Antibody Fv variants against ribosomal protein L37E

The target was ribosomal protein L37E from Actinomycetes: MPGWKIGQDIQDLLAYAKAEGAAGYEVHEVRLCQCASCGGRVFGLHGDPEENTAKRLCRGCGREHFIADSGDYWDDSKAGIMVCECDGDSDEEDFELAVAFSLYEGGDGIRALAVSSRCVACGRLGYWDDWMVRSGDLHLLDLA

The starting Fv, numbered sequentially along each chain, was: VH: QVQLQESGPGLVKPSQTLSLTCSFSGFSLSKPVVQVGWIRQPSGKGLEWLAYINFEDEKSYNPSLKSRLTISKDTSKNQVSLKITSVTAADTAVYFCARVRTRKFDYWGQGTLVTVSS VL: DIQMTQSTSSLSASVGDRVTITCRASQRIDFVLAWYQQKPGKAVKLLIYYATLLHSGVPSRFSGSGSGTDYTLTISSLQQEDFATYFCQQYESEPLTFGQGTKLEIK

Predicted complex (target, then binder):
Amino acid sequence: MPGWKIGQDIQDLLAYAKAEGAAGYEVHEVRLCQCASCGGRVFGLHGDPEENTAKRLCRGCGREHFIADSGDYWDDSKAGIMVCECDGDSDEEDFELAVAFSLYEGGDGIRALAVSSRCVACGRLGYWDDWMVRSGDLHLLDLA
Amino acid sequence: QVQLQESGPGLVKPSQTLSLTCSFSGFSLSKPVVQVGWIRQPSGKGLEWLAYINFEDEKSYNPSLKSRLTISKDTSKNQVSLKITSVTAADTAVYFCARVRTRKFDYWGQGTLVTVSS
Amino acid sequence: DIQMTQSTSSLSASVGDRVTITCRASQRIDFVLAWYQQKPGKAVKLLIYYATLLHSGVPSRFSGSGSGTDYTLTISSLQQEDFATYFCQQYESEPLTFGQGTKLEIK
């Protein structure tokens, strides 16, 4: 089977996120996305591939969250929606998400990130987008 | 249309081996997104997961029963089988097979009763 | 091993009632929970997965909620065909485990 990887749980997602790298750089930190309002871990994922932005939408409470520096560059008119086709069995829009971070030498700032996903219906692991962060502030680790 | 159907012996004597077959249609065990597994339910009691198997022949067993369980598949026949050795009255139950997607059971058969009695 | 407890073994309710069925895990499972409907002699049906997501073809009167260790299944307006036994199942970790079931009797 070309390319398909199935994760059974969040530990498989975290391992996938670490293994895939962050914009070609080594991963130093991985964060599982969790809704700050309700504690939920299932999200819709929107993003703009031209601006390298991602926004998660909590399925438990509807709260939206711009991943890392995405809010500064967000354009609703260009954002797409992530869909899992579940090997042709269904079209699903619900994911567990993780953000992998690469840090600069010395650990003083974030170089890059990548957003990885696990479809909660079928378990398919996926790599949504990656980018070099613009400001590199370590507080972005808390904005996964 | 996804369908699964169990077949089994109905009655088994203590100490014998219980053999069950799941025949299914509407999907194939040739792709990694689905698996097939077994669950049982003793009369008037809850459900107990037994095992599942994927297309690469990777198997998971309930550790409390693992020494007595064997799951196997025949992909060309769309069948999955379960054997339970050294049965006792505690193995009397309705046995279900089900399609598995990431450790949950999205389509079930109707179940088949197996009674262990001397 | 994660034990799932449904403290109510049997409920009676009338058509049109709002019904809730509860399920508690012995440790945090954080939404990794499914609900099933069982009728005698019939295939078990998956209703809800990941605590809140409706399985395909399930009527919208069914909903799930909860977090951490405590979860509920709600039927917002009970119908005659909803007479059944309802089970929760955690799938956070193996062994996969089920609650003991709650039988819903319509009266």

All structures and binding outcomes here were computed, and none was measured.

The first mutant combined heavy Q35P/R101M. Q35 in CDR-H1 had only grazed target Q8, while R101 in CDR-H3 had formed a salt bridge with target D89 and rested against target C122. The modelled interface deteriorated sharply, and no reliable binding pose emerged. Losing the charge pair or distorting the backbone with proline could each have been responsible.

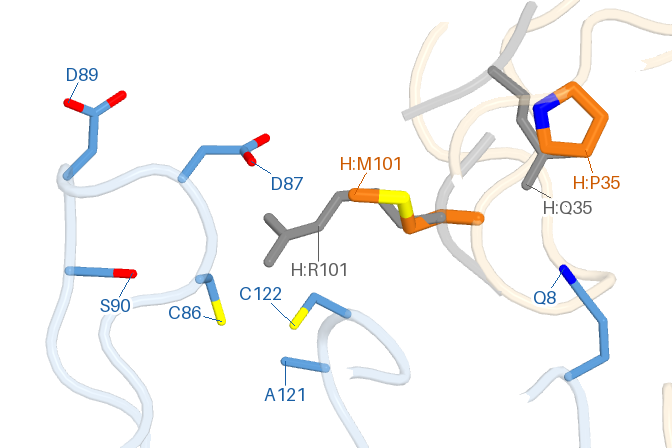
Heavy Q35P/R101M near target Q8, D89 and C122, with old side chains gray, new ones orange and target residues blue. The close-ups each come from a single predicted structure, whose polar contacts are dashed; the text follows the consensus of the predictions, so the two can differ.

Heavy K31Y replaced a CDR-H1 lysine that had lain against target D87 in a salt bridge. The mutant was inferior by the score and could not be placed with confidence. In this parent sequence, the charge pair may have helped anchor the loop.

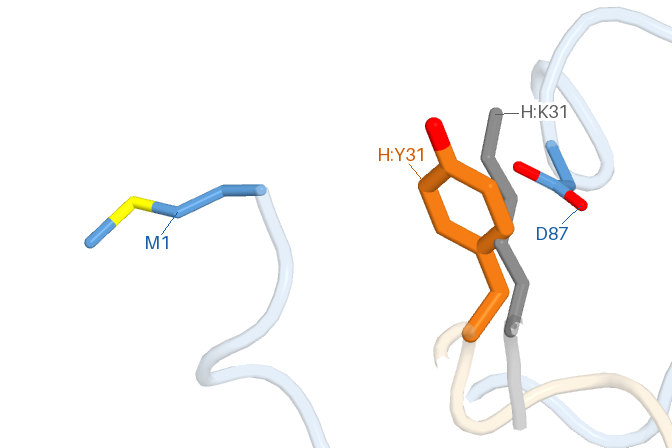
Heavy K31Y beside target M1 and D87.

Light Y50D changed a CDR-L2 tyrosine that had touched target V42 and E96 and hydrogen-bonded to the latter. It was predicted to weaken binding greatly, and no dependable complex was found. Aspartate probably lost the ring's packing while bringing a negative charge close to the glutamate.

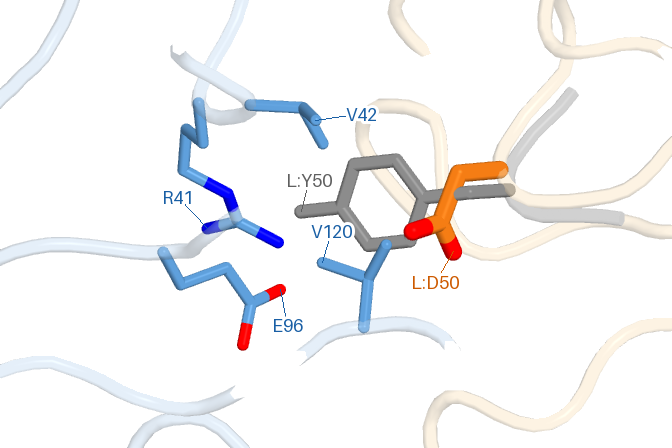
Light Y50D with target V42, E96 and V120.

Next door in the framework, light Y49R exchanged a ring that had covered target V120 and A121. This mutant was far inferior by the score, with no settled pose. The small nonpolar patch likely suited an aromatic face better than a flexible, charged side chain.

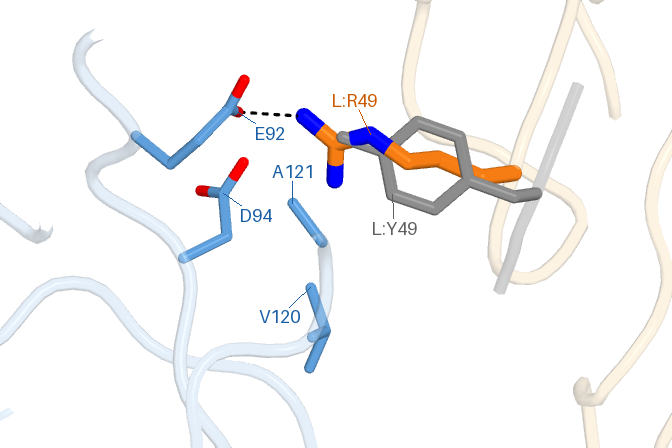
Light Y49R among target E92, D94, V120 and A121.

Heavy R101M/K104G altered two CDR-H3 residues: the arginine that had met target D89 and C122, and a lysine hydrogen-bonded to the backbone of target V120 and A121. The modelled interface deteriorated severely, leaving the antibody's placement uncertain. Neither new side chain could supply those polar bonds, although the cost of each edit was not separated.

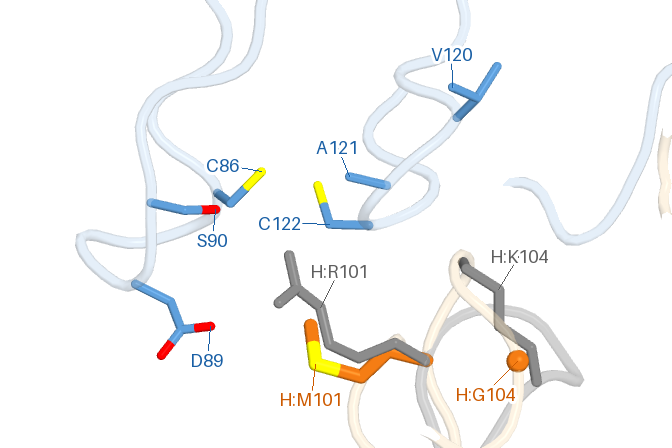
Heavy R101M/K104G, laid onto the pose of the parent sequence, near target D89, V120, A121 and C122.

Heavy K31L put leucine in place of the lysine paired with target D87. The edit was predicted to weaken binding and gave no trustworthy pose. As with tyrosine, an uncharged side chain apparently could not make up for the salt bridge in this setting.

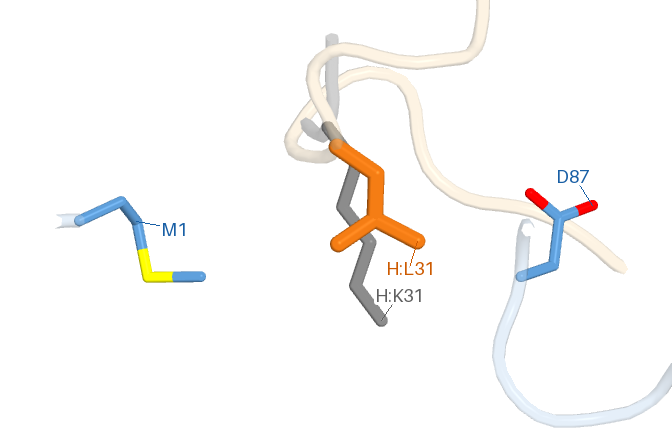
Heavy K31L beside target M1 and D87.

Heavy V33S/T102A changed a CDR-H1 valine that had contacted target W4 and D87, and a CDR-H3 threonine lying against target C122. The modelled interface improved, and this mutant became the parent sequence. Heavy S33 made both backbone and side-chain hydrogen bonds with target D87 and touched C122, which heavy A102 also still reached. A small hydroxyl group plausibly suited the aspartate better than valine had, but neither edit was tested alone.

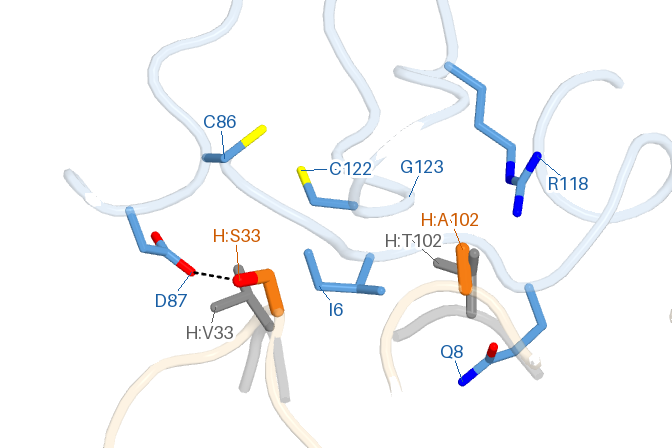
Heavy V33S/T102A around target C86, D87 and C122.

Heavy R103D reversed the charge of a CDR-H3 residue that had leaned on target Q8 and formed a salt bridge with target D9. By the score, it was far inferior to the new parent sequence. No convincing pose remained, perhaps because the shorter, acidic side chain lost reach and repelled target D9.

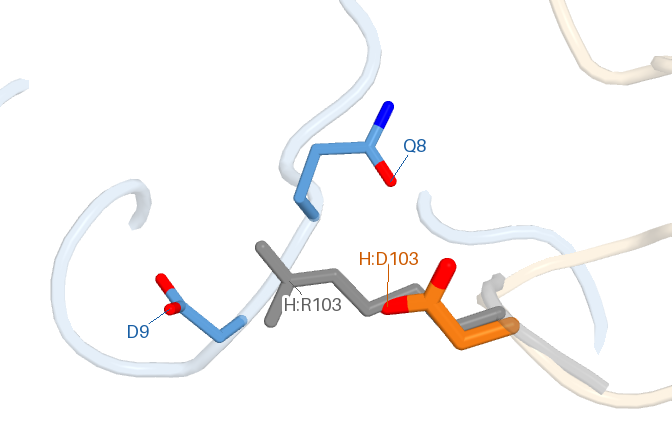
Heavy R103D with target Q8 and D9.

In CDR-L1, light F31I replaced a phenylalanine that had lain over target G39 and G40. Binding was predicted to weaken greatly. Isoleucine only brushed target R41 and V42, suggesting that a branched side chain could not cover the exposed glycine backbone as a flat ring had.

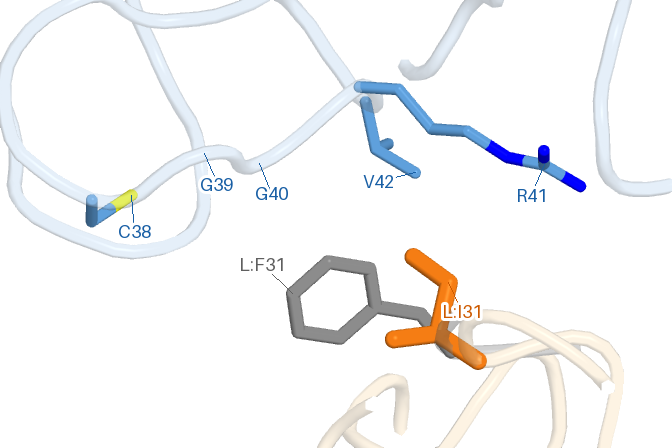
Light F31I near target G39, G40, R41 and V42.

Light F31Y added a hydroxyl to that same ring over target G39 and G40. The mutant was about level by the score and was not carried forward. Tyrosine kept the contact with target G40, while heavy P32 reached target M1 and light Y49 gained a hydrogen bond to target E92. An aromatic ring seemed to be what mattered, and the added contacts brought no clear benefit.

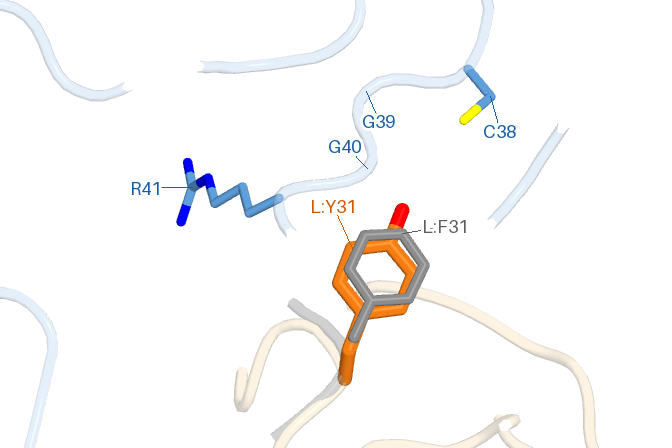
Light F31Y near target G39 and G40.

Heavy K31Y was then made in the parent sequence carrying heavy V33S/T102A, where the lysine had touched target D87 and hydrogen-bonded to its backbone. The mutant was superior by the score and became the parent sequence. Tyrosine settled against target D87. With heavy S33 now bonding to that aspartate and the lysine no longer in a salt bridge, the position may have been freed for packing. The same edit had thus given opposite results in different surroundings.

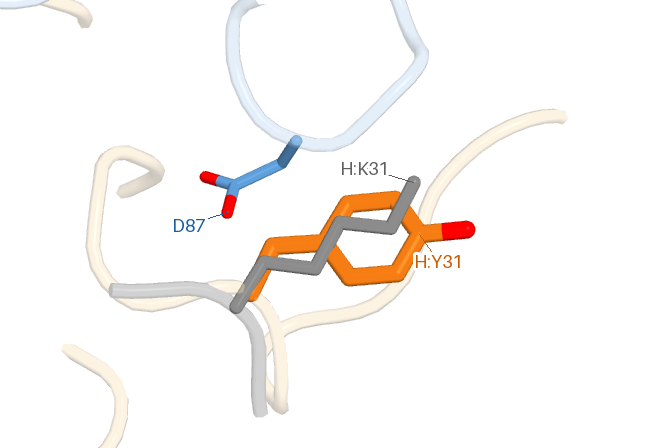
Heavy K31Y beside target D87.

The next mutant joined heavy R101K/light L53Y. The arginine had hydrogen-bonded to the backbone of target C86, touched target D89 and C122, and formed a salt bridge with D89. The CDR-L2 leucine had rested on target D94. The modelled interface deteriorated markedly, and no pose could be assigned reliably. Lysine may have lacked arginine's reach and bonding geometry, or tyrosine may have crowded its site.

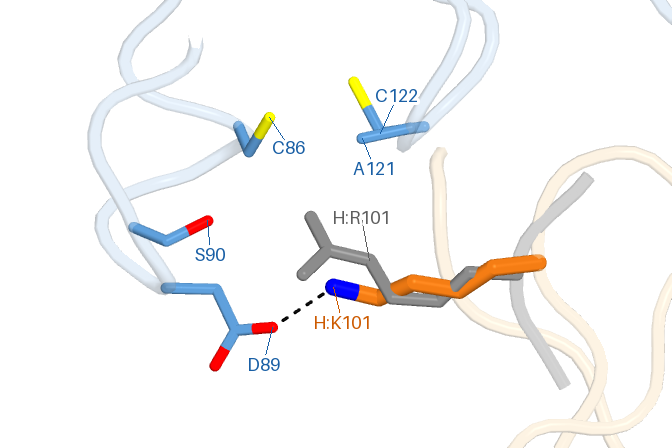
Heavy R101K near target C86, D89 and C122.

Heavy S33F replaced the serine that had hydrogen-bonded to target D87 and touched C122. This edit was predicted to weaken binding substantially. Phenylalanine contacted target W4 and D87 without those hydrogen bonds, and heavy Y31 lost its hold on target D87, although light D30 gained a salt bridge with target R41. The bulky ring probably disrupted the loop's close polar fit.

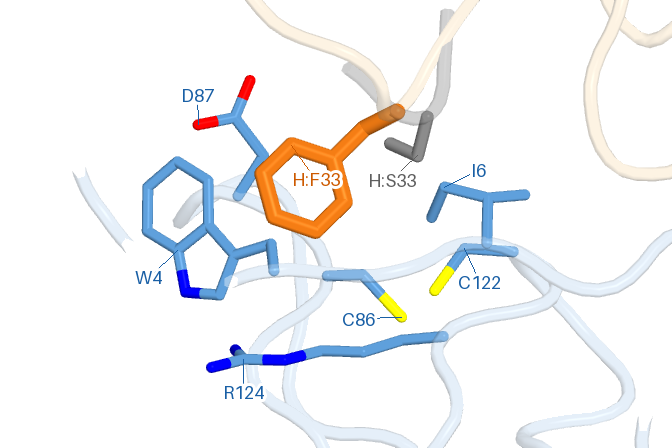
Heavy S33F among target W4, D87 and C122.

Light D30T changed a CDR-L1 aspartate that, in the parent sequence, had made a backbone hydrogen bond with target R41. The modelled interface improved, and the edit was kept. Threonine lay against target R41, while light F31 lost contact with target G39. Packing along the arginine may have helped, but the contacts did not clearly explain the gain.

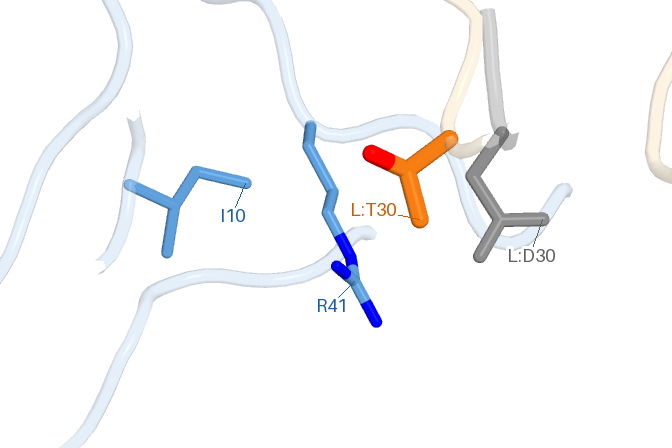
Light D30T with target I10 and R41.

Heavy P32R replaced a CDR-H1 proline that had only skimmed target W4, I6 and D87. The mutant was inferior by the score and was set aside. Arginine did make contact with target W4, so the proline's value may have lain in shaping the loop between heavy Y31 and S33.

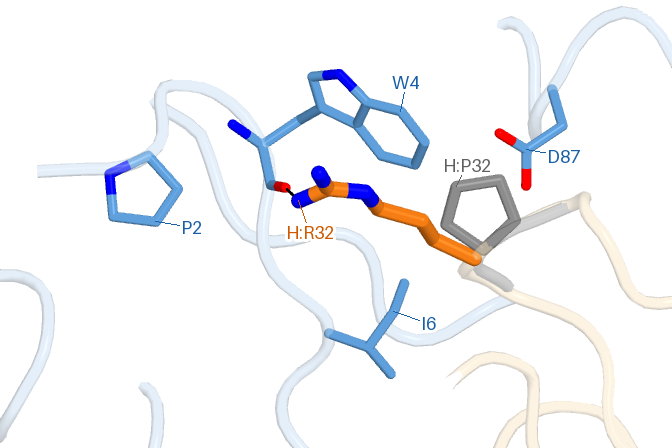
Heavy P32R near target W4, I6 and D87.

The best design overall carried heavy K31Y/V33S/T102A and light D30T. It was far superior to the start by the score, and its interface was predicted with moderate confidence.

Its sequence was: VH: QVQLQESGPGLVKPSQTLSLTCSFSGFSLSYPSVQVGWIRQPSGKGLEWLAYINFEDEKSYNPSLKSRLTISKDTSKNQVSLKITSVTAADTAVYFCARVRARKFDYWGQGTLVTVSS VL: DIQMTQSTSSLSASVGDRVTITCRASQRITFVLAWYQQKPGKAVKLLIYYATLLHSGVPSRFSGSGSGTDYTLTISSLQQEDFATYFCQQYESEPLTFGQGTKLEIK

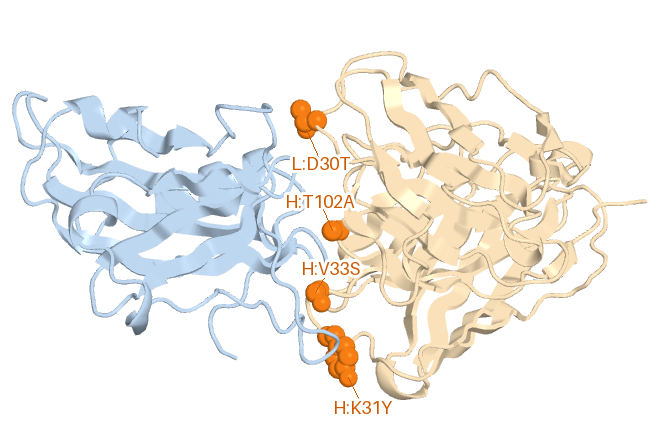
The final complex, with the target pale blue, the binder pale orange and side chains that differ from the start as orange spheres.

Against this target, the predictions favored a basic CDR-H3: heavy R99 and R101 paired with target D89, heavy R103 against target Q8, and heavy K104 bonded to the backbone of target V120 and A121. Around target D87 and C122, they favored a small hydrogen-bonding serine at heavy 33 together with alanine at heavy 102. Tyrosine at heavy 31 helped only once that pair was present, and proline was preferred to arginine at heavy 32.

On the light chain, the predictions favored aromatic rings: Y49 over target V120 and A121, Y50 at target V42 and E96, and phenylalanine or tyrosine at position 31. Light T30 against target R41 and light L53 against target D94 completed the interface. They disfavored aspartate at light 50 or heavy 103, arginine at light 49, isoleucine at light 31 and a bulky ring at heavy 33. Every mutant that replaced heavy R101 also fared much worse, although each carried a second edit that may have shared the blame.